# Design review: a minibinder against ATPase P

The target is ATPase P from Candidatus Cloacimonadota, possibly a single domain of the full protein.

Target sequence: MIEIDIPGVTNLNIKNVVFDVNGTLAVDGKIDSTTKKKLQDISHKVNVYILTADTYGTIFHEMKDTGINITKITPLDEAKQKEKFVKKLGEKKTIAVGNGANDALMLKTSALGICVIDREGAFVQSIQNADIVIFGKENVFELLENPKRIVATMRR

The binder has 66 residues, arranged as three strands and a helix.

Starting binder: GIRIRRDPDGRVIATASYDDADGNRKGIYFSVDTRDDDDAAARSLARFLALVALVLYLERQRRQQQ

In silico complex, binder last:
Amino acid sequence: MIEIDIPGVTNLNIKNVVFDVNGTLAVDGKIDSTTKKKLQDISHKVNVYILTADTYGTIFHEMKDTGINITKITPLDEAKQKEKFVKKLGEKKTIAVGNGANDALMLKTSALGICVIDREGAFVQSIQNADIVIFGKENVFELLENPKRIVATMRR
Amino acid sequence: GIRIRRDPDGRVIATASYDDADGNRKGIYFSVDTRDDDDAAARSLARFLALVALVLYLERQRRQQQ
Repeated sequence: MIEIDIPGVTNLNIKNVVFDVNGTLAVDGKIDSTTKKKLQDISHKVNVYILTADTYGTIFHEMKDTGINITKITPLDEAKQKEKFVKKLGEKKTIAVGNGANDALMLKTSALGICVIDREGAFVQSIQNADIVIFGKENVFELLENPKRIVATMRR
Repeated sequence: GIRIRRDPDGRVIATASYDDADGNRKGIYFSVDTRDDDDAAARSLARFLALVALVLYLERQRRQQQ
């Protein structure tokens, strides 16, 4: 569990982190070894979920034996599927991380929505729906590993 | 508000925060290791400020649509 007490704002007890893969974690359909290790490190504190359309099982194969949960998203209404998944986990104890149009709903509904702007950019509505906007996916892990930086960023 | 600092390990950490039109607290976070590259530090700060400007512009647009 990650505890985040933000004075003047909210108090969060996070049990789950949900990541969109494409545009957020993956570059050209691949998750690099540094990112894989960071996800594994965080998975010792919280349940980590990766949402992917992964038609050929590439992400599933890469993440096998890591303790990371892979959830397949089908082509119809992906934004609603992601939102429902976050709600199923308990939105008040879930951080959602994404960048694209189909992440906008899950970023809004999560306890802390993180929009990542990296090489593929980010969708305007996802920037607007997120609680924190970050440049570079490495900084997601910086915040999750150092939650007092979330406090320092957002506190009143 | 905008805050910029250097951590003891040599990272530059830049943050911004504001309240949106609905009263929700929003943040912008940027950090980069600049120990050996002053030009990288300057480029990173410029990227952060551009991101802040973009985010605030989008919030202003959202307010005008309400």

The site centers on the target strand running from I132 to F135, flanked by helices and by the tail that ends in R155 and R156. The binder's third strand pairs with this target strand, while its helix lies over one side. Every structure and outcome here comes from computation, with nothing measured in an assay.

Each mutant is made from the best design so far, called the parent, and compared with it. Swaps are always in the binder. Residues numbered above 100 belong to the target, as does V9.

1. S17P changes a serine in the second strand that only grazes T153. The predicted effect is that binding gets stronger, and the mutant becomes the parent. The proline packs against M154 and binder K26 settles against A130, although the helix loses contacts with V133, I127 and Q128. A rigid, nonpolar ring may suit this spot beside the target's tail better than a small hydroxyl does.

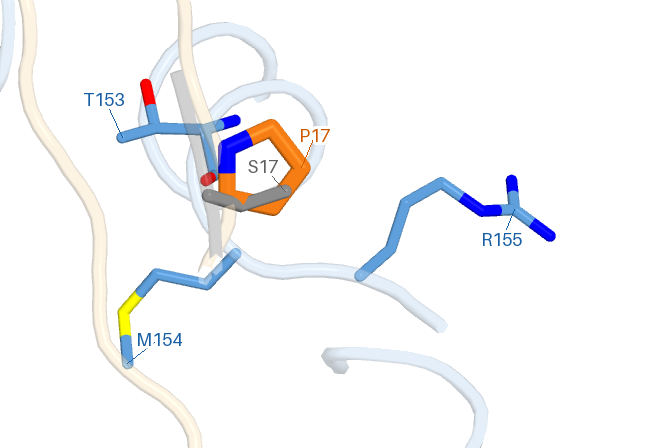
S17P beside target T153, M154 and R155, with the old side chain in gray, the new one in orange and target residues in blue. Each close-up shows one of several predicted models, with close polar atoms joined by dashes; the description keeps to bonds found in a majority of the models.

2. G27A and Y29R both sit in the pairing strand. G27 makes backbone hydrogen bonds with D131 and V133. Y29 also pairs with V133, packs on I134, N139, L143 and R149, and hydrogen-bonds to R149. Against the parent, this mutant wins on predicted affinity, and both swaps carry forward. The pairing survives, while R29 forms a salt bridge with E142, hydrogen-bonds to T153 and still rests on L143. Arginine plausibly fits because its stem covers nonpolar surface while its tip reaches polar partners, though alanine may share the credit.

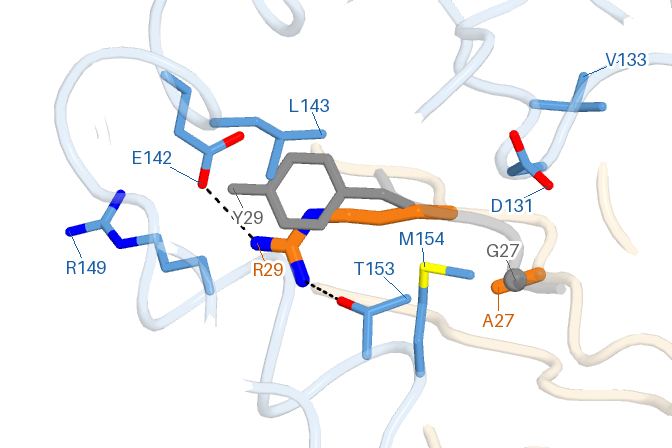
Y29R and G27A with target D131, V133, E142, L143, R149 and T153.

3. T15I, R25Y, L51F and V55I come together. T15 rests on T153, and R25 lies against V9, M154 and R156, hydrogen-bonding to the tail's backbone. In the helix, L51 touches F135 and V55 skims I127. The prediction classes the mutant as strongly affinity-reducing, so the parent stays. I15 and Y25 keep the old packing, and the larger helix residues add more, with F51 reaching I117, I127 and V133. However, binder R29 loses its salt bridge to E142 and L58 leaves Q128. The extra bulk may shift the binder, but no single swap can be blamed.

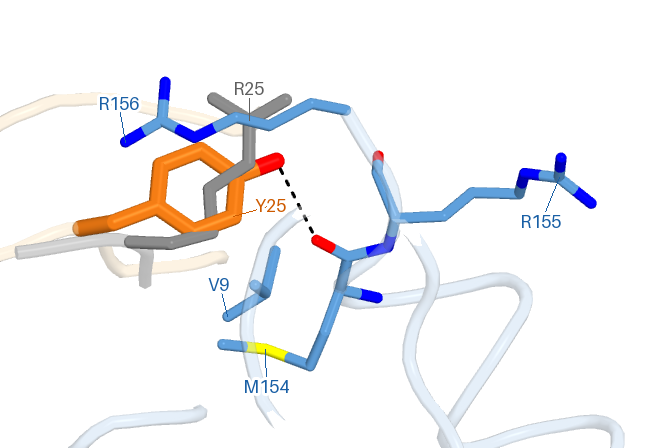
R25Y with target V9, M154, R155 and R156.

4. R25P, F30L, V32T and D38P are combined. R25 contacts V9 and the tail, close to the like charge of R156, and F30 packs on F135. V32 and D38 have no steady partner. Binding is predicted to get stronger, and all four swaps join the parent. P25 retains only the V9 contact and L30 stays on F135, while T32 and P38 remain off the interface. Binder P17 and the Y18 backbone now engage R156. Removing R25 may let the tail settle differently. Charge relief alone is a doubtful explanation, since the losing R25Y mutant also removes that charge.

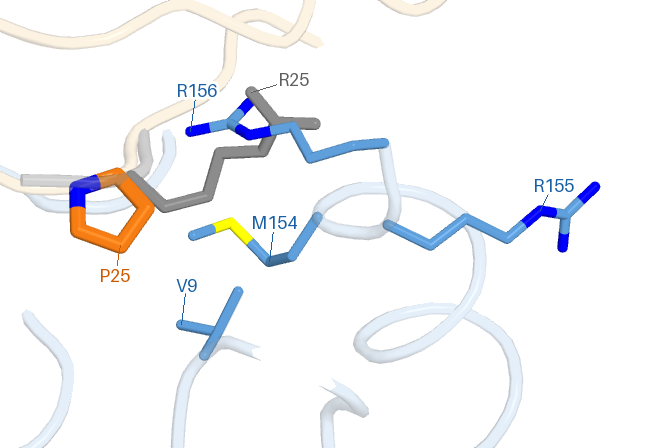
R25P with target V9, M154, R155 and R156.

5. T15V replaces the hydroxyl of a threonine resting on T153 with a methyl group. The mutant ties with the parent on predicted affinity and is not kept. Valine packs in the same place, and the backbone hydrogen bond from binder K26 to R156 drops out. This contact seems to depend on shape more than on the hydroxyl.

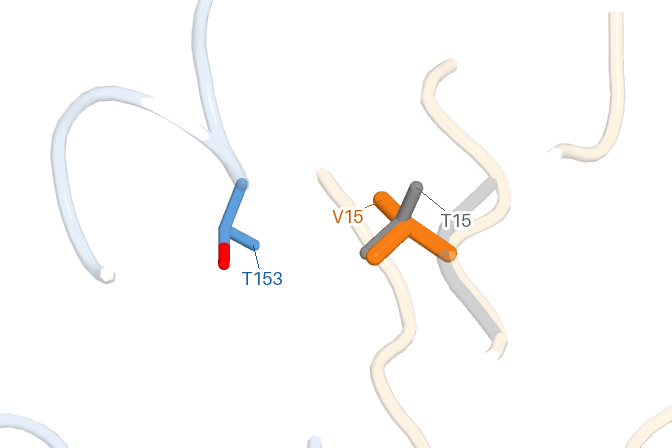
T15V next to target T153.

6. L58D and E59D alter the late part of the helix, where L58 packs on Q128 and E59 hydrogen-bonds to it. The predicted class is severely affinity-reducing, and the parent stands. No reliable pose emerges, so new contacts cannot be read. Aspartate lacks both leucine's nonpolar surface and glutamate's reach, and it is a poor helix former. Any of these could matter.

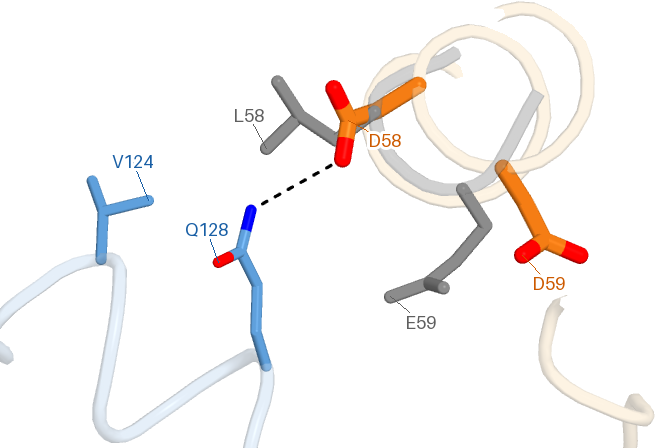
L58D and E59D near target V124 and Q128.

7. L30A and L51I change two leucines that meet F135, with L51 also touching I117 and I127. The expected effect is that binding gets neither stronger nor weaker, and neither swap is kept. Both new residues still reach F135, and I51 holds I117 but not I127. Binder R29 gains backbone pairing with F135, while S31 loses a hydrogen bond to E142. The patch appears to accept various aliphatic shapes.

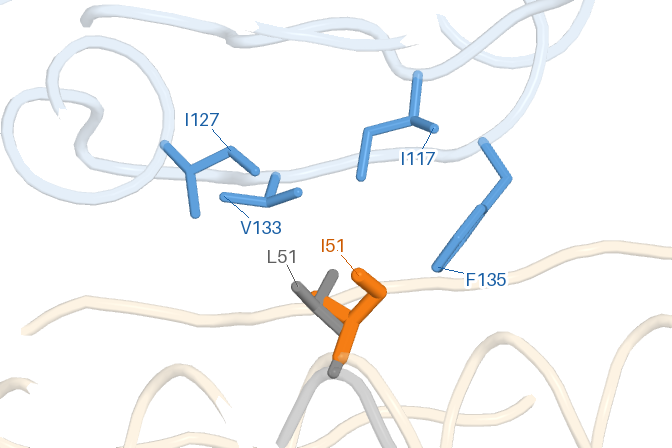
L51I with target I117, I127, V133 and F135.

8. R29L replaces the arginine that bridges to E142, hydrogen-bonds to T153 and packs on I134 and L143. Against the parent, it loses heavily on predicted affinity and is dropped. Leucine keeps the I134 and L143 packing and extends the backbone pairing to F135, but it cannot make either polar side-chain contact. Binder R11 picks up E142, evidently without making up the loss. Because this swap stands alone, it is the clearest evidence that position 29 needs more than nonpolar packing.

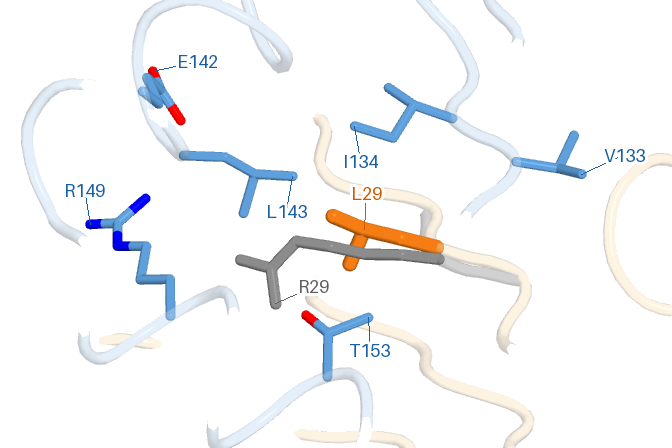
R29L with target V133, I134, E142, L143, R149 and T153.

9. R3I, R11K, Y18F and E59K span the binder. R3 sits near the like-charged R155, R11 hydrogen-bonds to N139, the Y18 backbone bonds to R156, and E59 bonds to Q128. The mutant is predicted to be strongly affinity-reducing, leaving the parent in place. It has no trustworthy pose. The charge reversal at 59 and the loss of arginine at 3 or 11 are all plausible causes that cannot be separated here.

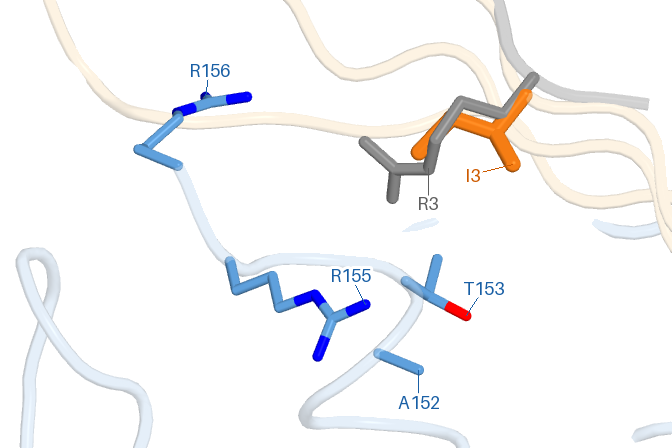
R3I near target A152, T153, R155 and R156.

10. K26I and A27F lie in the pairing strand. K26 hydrogen-bonds to the Q128 backbone, packs on A130 and D131, and bonds to R156 through its own backbone. A27 pairs with D131 and V133 and touches T153. Binding is expected to get much weaker, and both swaps are discarded. The complex cannot be placed with confidence. Isoleucine lacks lysine's hydrogen-bonding tip, and a phenyl ring may not fit where alanine already meets the target.

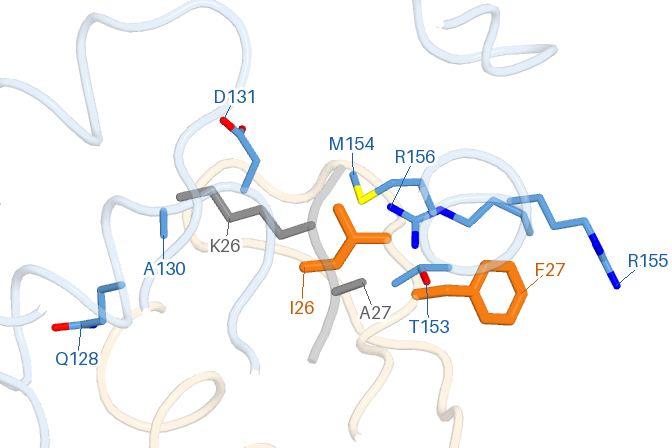
K26I and A27F laid onto the parent's pose, with target Q128, A130, D131, T153 and the tail.

11. K26V and E59V replace the lysine that bonds to the backbone of Q128 and the glutamate that also bonds to that residue. The mutant falls far behind the parent on predicted affinity and is set aside. It yields no dependable pose. Valine can make neither side-chain hydrogen bond, so this end of the site may lose its anchoring.

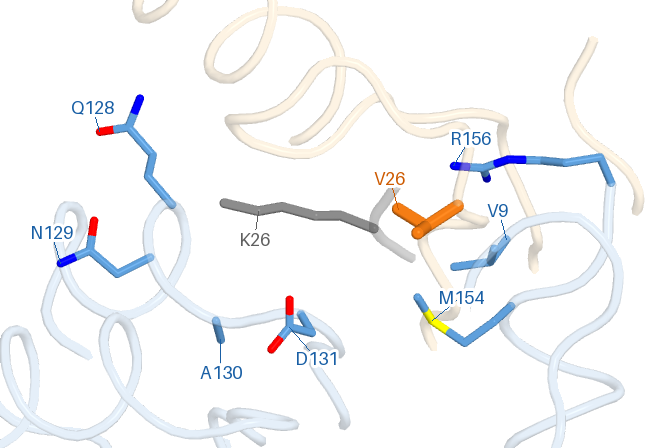
K26V laid onto the parent's pose, with target Q128, N129, A130 and D131.

12. R47T shortens a helix residue that packs on F135. The prediction classes it as affinity-neutral, and the parent keeps its arginine. Threonine still touches F135, while the K26 backbone bond to R156 disappears. Neither length nor positive charge seems necessary at 47.

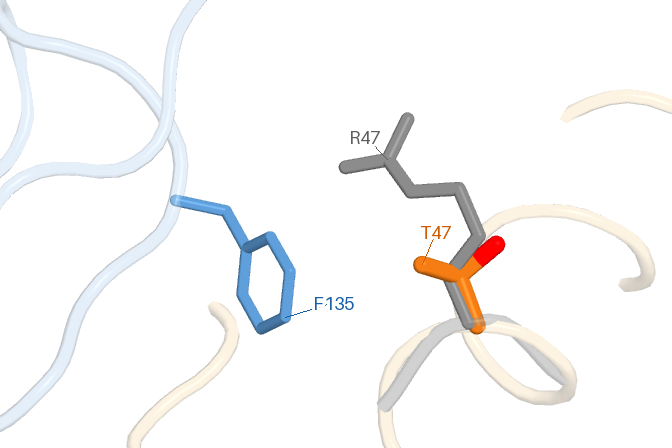
R47T beside target F135.

13. S31R and L51V affect the pairing strand and the helix. S31 hydrogen-bonds to E142 and, through its backbone, to N139. L51 packs on I117, I127 and F135. The predicted effect is stronger binding, and the mutant becomes the parent. R31 keeps the backbone bond, adds a side-chain hydrogen bond to N139, packs along N139 and E142, and forms a salt bridge with E142, despite lying near R149. V51 retains I117 and F135. The added polar contacts are the more obvious explanation, but neither swap is tested alone.

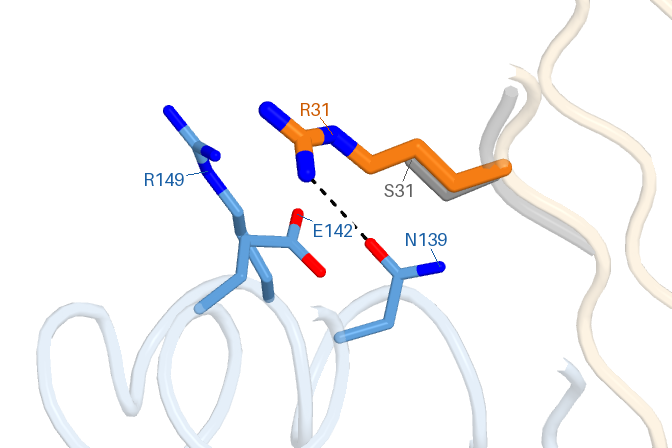
S31R with target N139, E142 and R149.

14. N24R and T34P change residues with no steady target contact. Against the parent, the mutant ties on predicted affinity and is not adopted. R24 only brushes K108, and P34 stays clear of the target. Binder I28 gains contact with F135, while hydrogen bonds from R3 to R156 and from the R31 backbone to N139 are lost. These peripheral swaps appear to offer little.

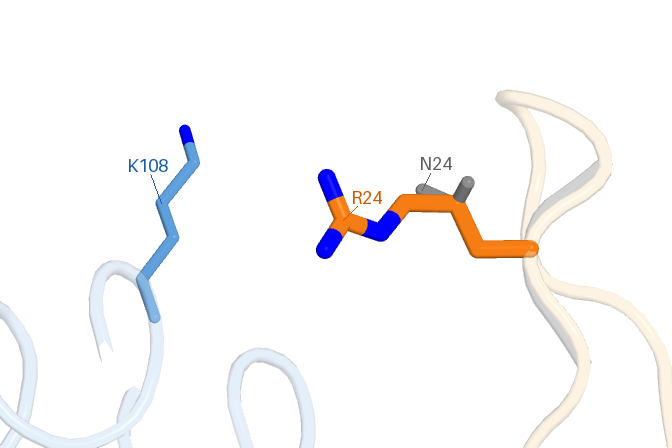
N24R near target K108.

15. I28V, R29M, R47Q and F48M touch the center of the site. I28 rests on V133, R29 bonds to E142 and T153, and R47 and F48 pack on F135. The computed class is strongly affinity-reducing, so the parent remains. V28 and Q47 keep their contacts, but M48 barely reaches F135. M29 loses the salt bridge, the T153 hydrogen bond and the L143 packing. This echoes R29L and suggests that length cannot replace arginine's charged tip, though the loss of the ring at 48 may contribute.

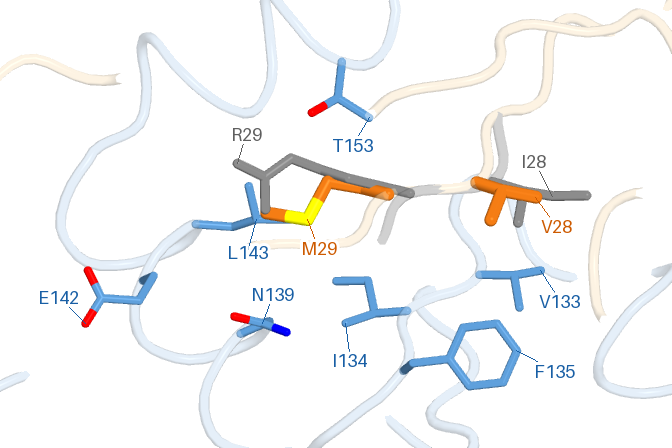
R29M and I28V with target V133, I134, F135, E142, L143 and T153.

16. R3Q and I28P replace an arginine that now hydrogen-bonds to the backbone of R155 and R156, and an isoleucine resting on V133. Binding is predicted to get far weaker, and the mutant is dropped. No convincing pose is found. Proline in the middle of the pairing strand probably distorts the sheet, although the other mutant lacking R3 also fares badly.

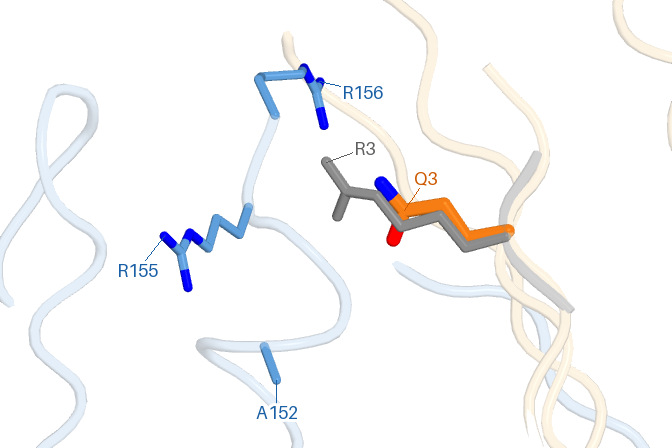
R3Q laid onto the parent's pose, with target A152, R155 and R156.

17. K26W and E59Q change the lysine lying along A130 and D131 and the glutamate beside Q128, both of which hydrogen-bond to Q128. The mutant loses to the parent by a wide margin on predicted affinity and is not kept. Its pose is too uncertain to interpret. Glutamine can still hydrogen-bond, which casts suspicion on the bulky tryptophan, but every mutant altering E59 also does poorly.

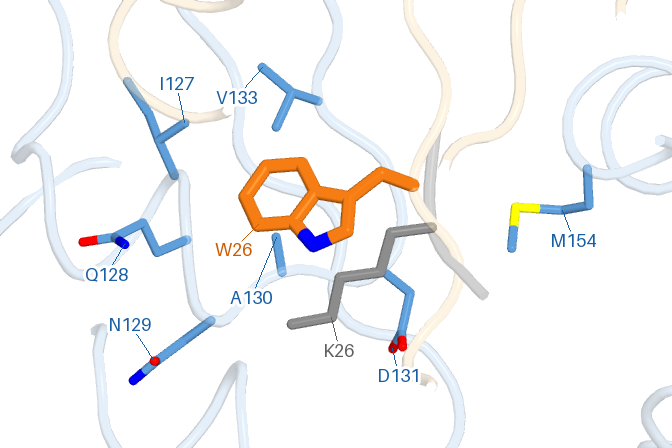
K26W laid onto the parent's pose, with target I127, Q128, A130 and D131.

The best design overall is mutant 13, which carries S17P, R25P, G27A, Y29R, F30L, S31R, V32T, D38P and L51V. It is predicted to bind far better than the starting design, with a confidently modelled interface.

Final binder: GIRIRRDPDGRVIATAPYDDADGNPKAIRLRTDTRDDPDAAARSLARFLAVVALVLYLERQRRQQQ

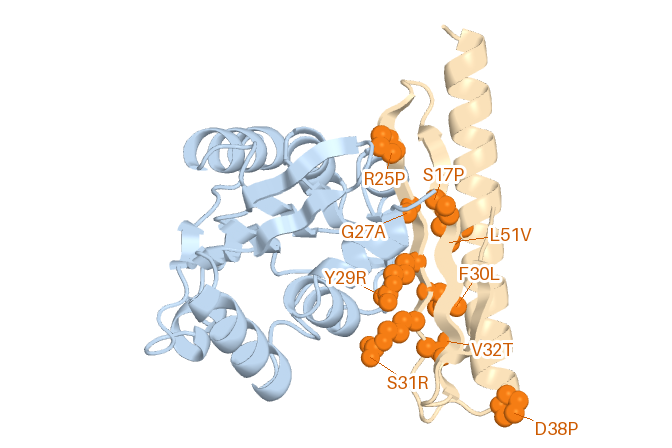
The whole final complex, with the target in pale blue, the binder in pale orange and side chains that differ from the start as orange spheres.

The predictions favor an intact binder strand from 26 to 31, paired with target D131 and V133 and carrying arginines at 29 and 31 that reach E142. R29 is the best-supported requirement, and nonpolar replacements there should be avoided. A small residue at 27 and no proline at 28 are the safer choices.

The target's nonpolar patch of I117, V133 and F135 is covered by binder I28, L30, R47, F48 and V51. Modest side chains suffice at 30, 47 and 51, and the mutant that adds bulk here is predicted to bind much worse. Near the target's tail, the predictions favor proline at 17, accept it at 25, and allow threonine or valine at 15.

Binder K26, L58 and E59 around target Q128, and R3 at the tail, are best left in place. Every mutant that changes one of them loses its predicted pose, although each also carries another swap, so their individual importance remains uncertain.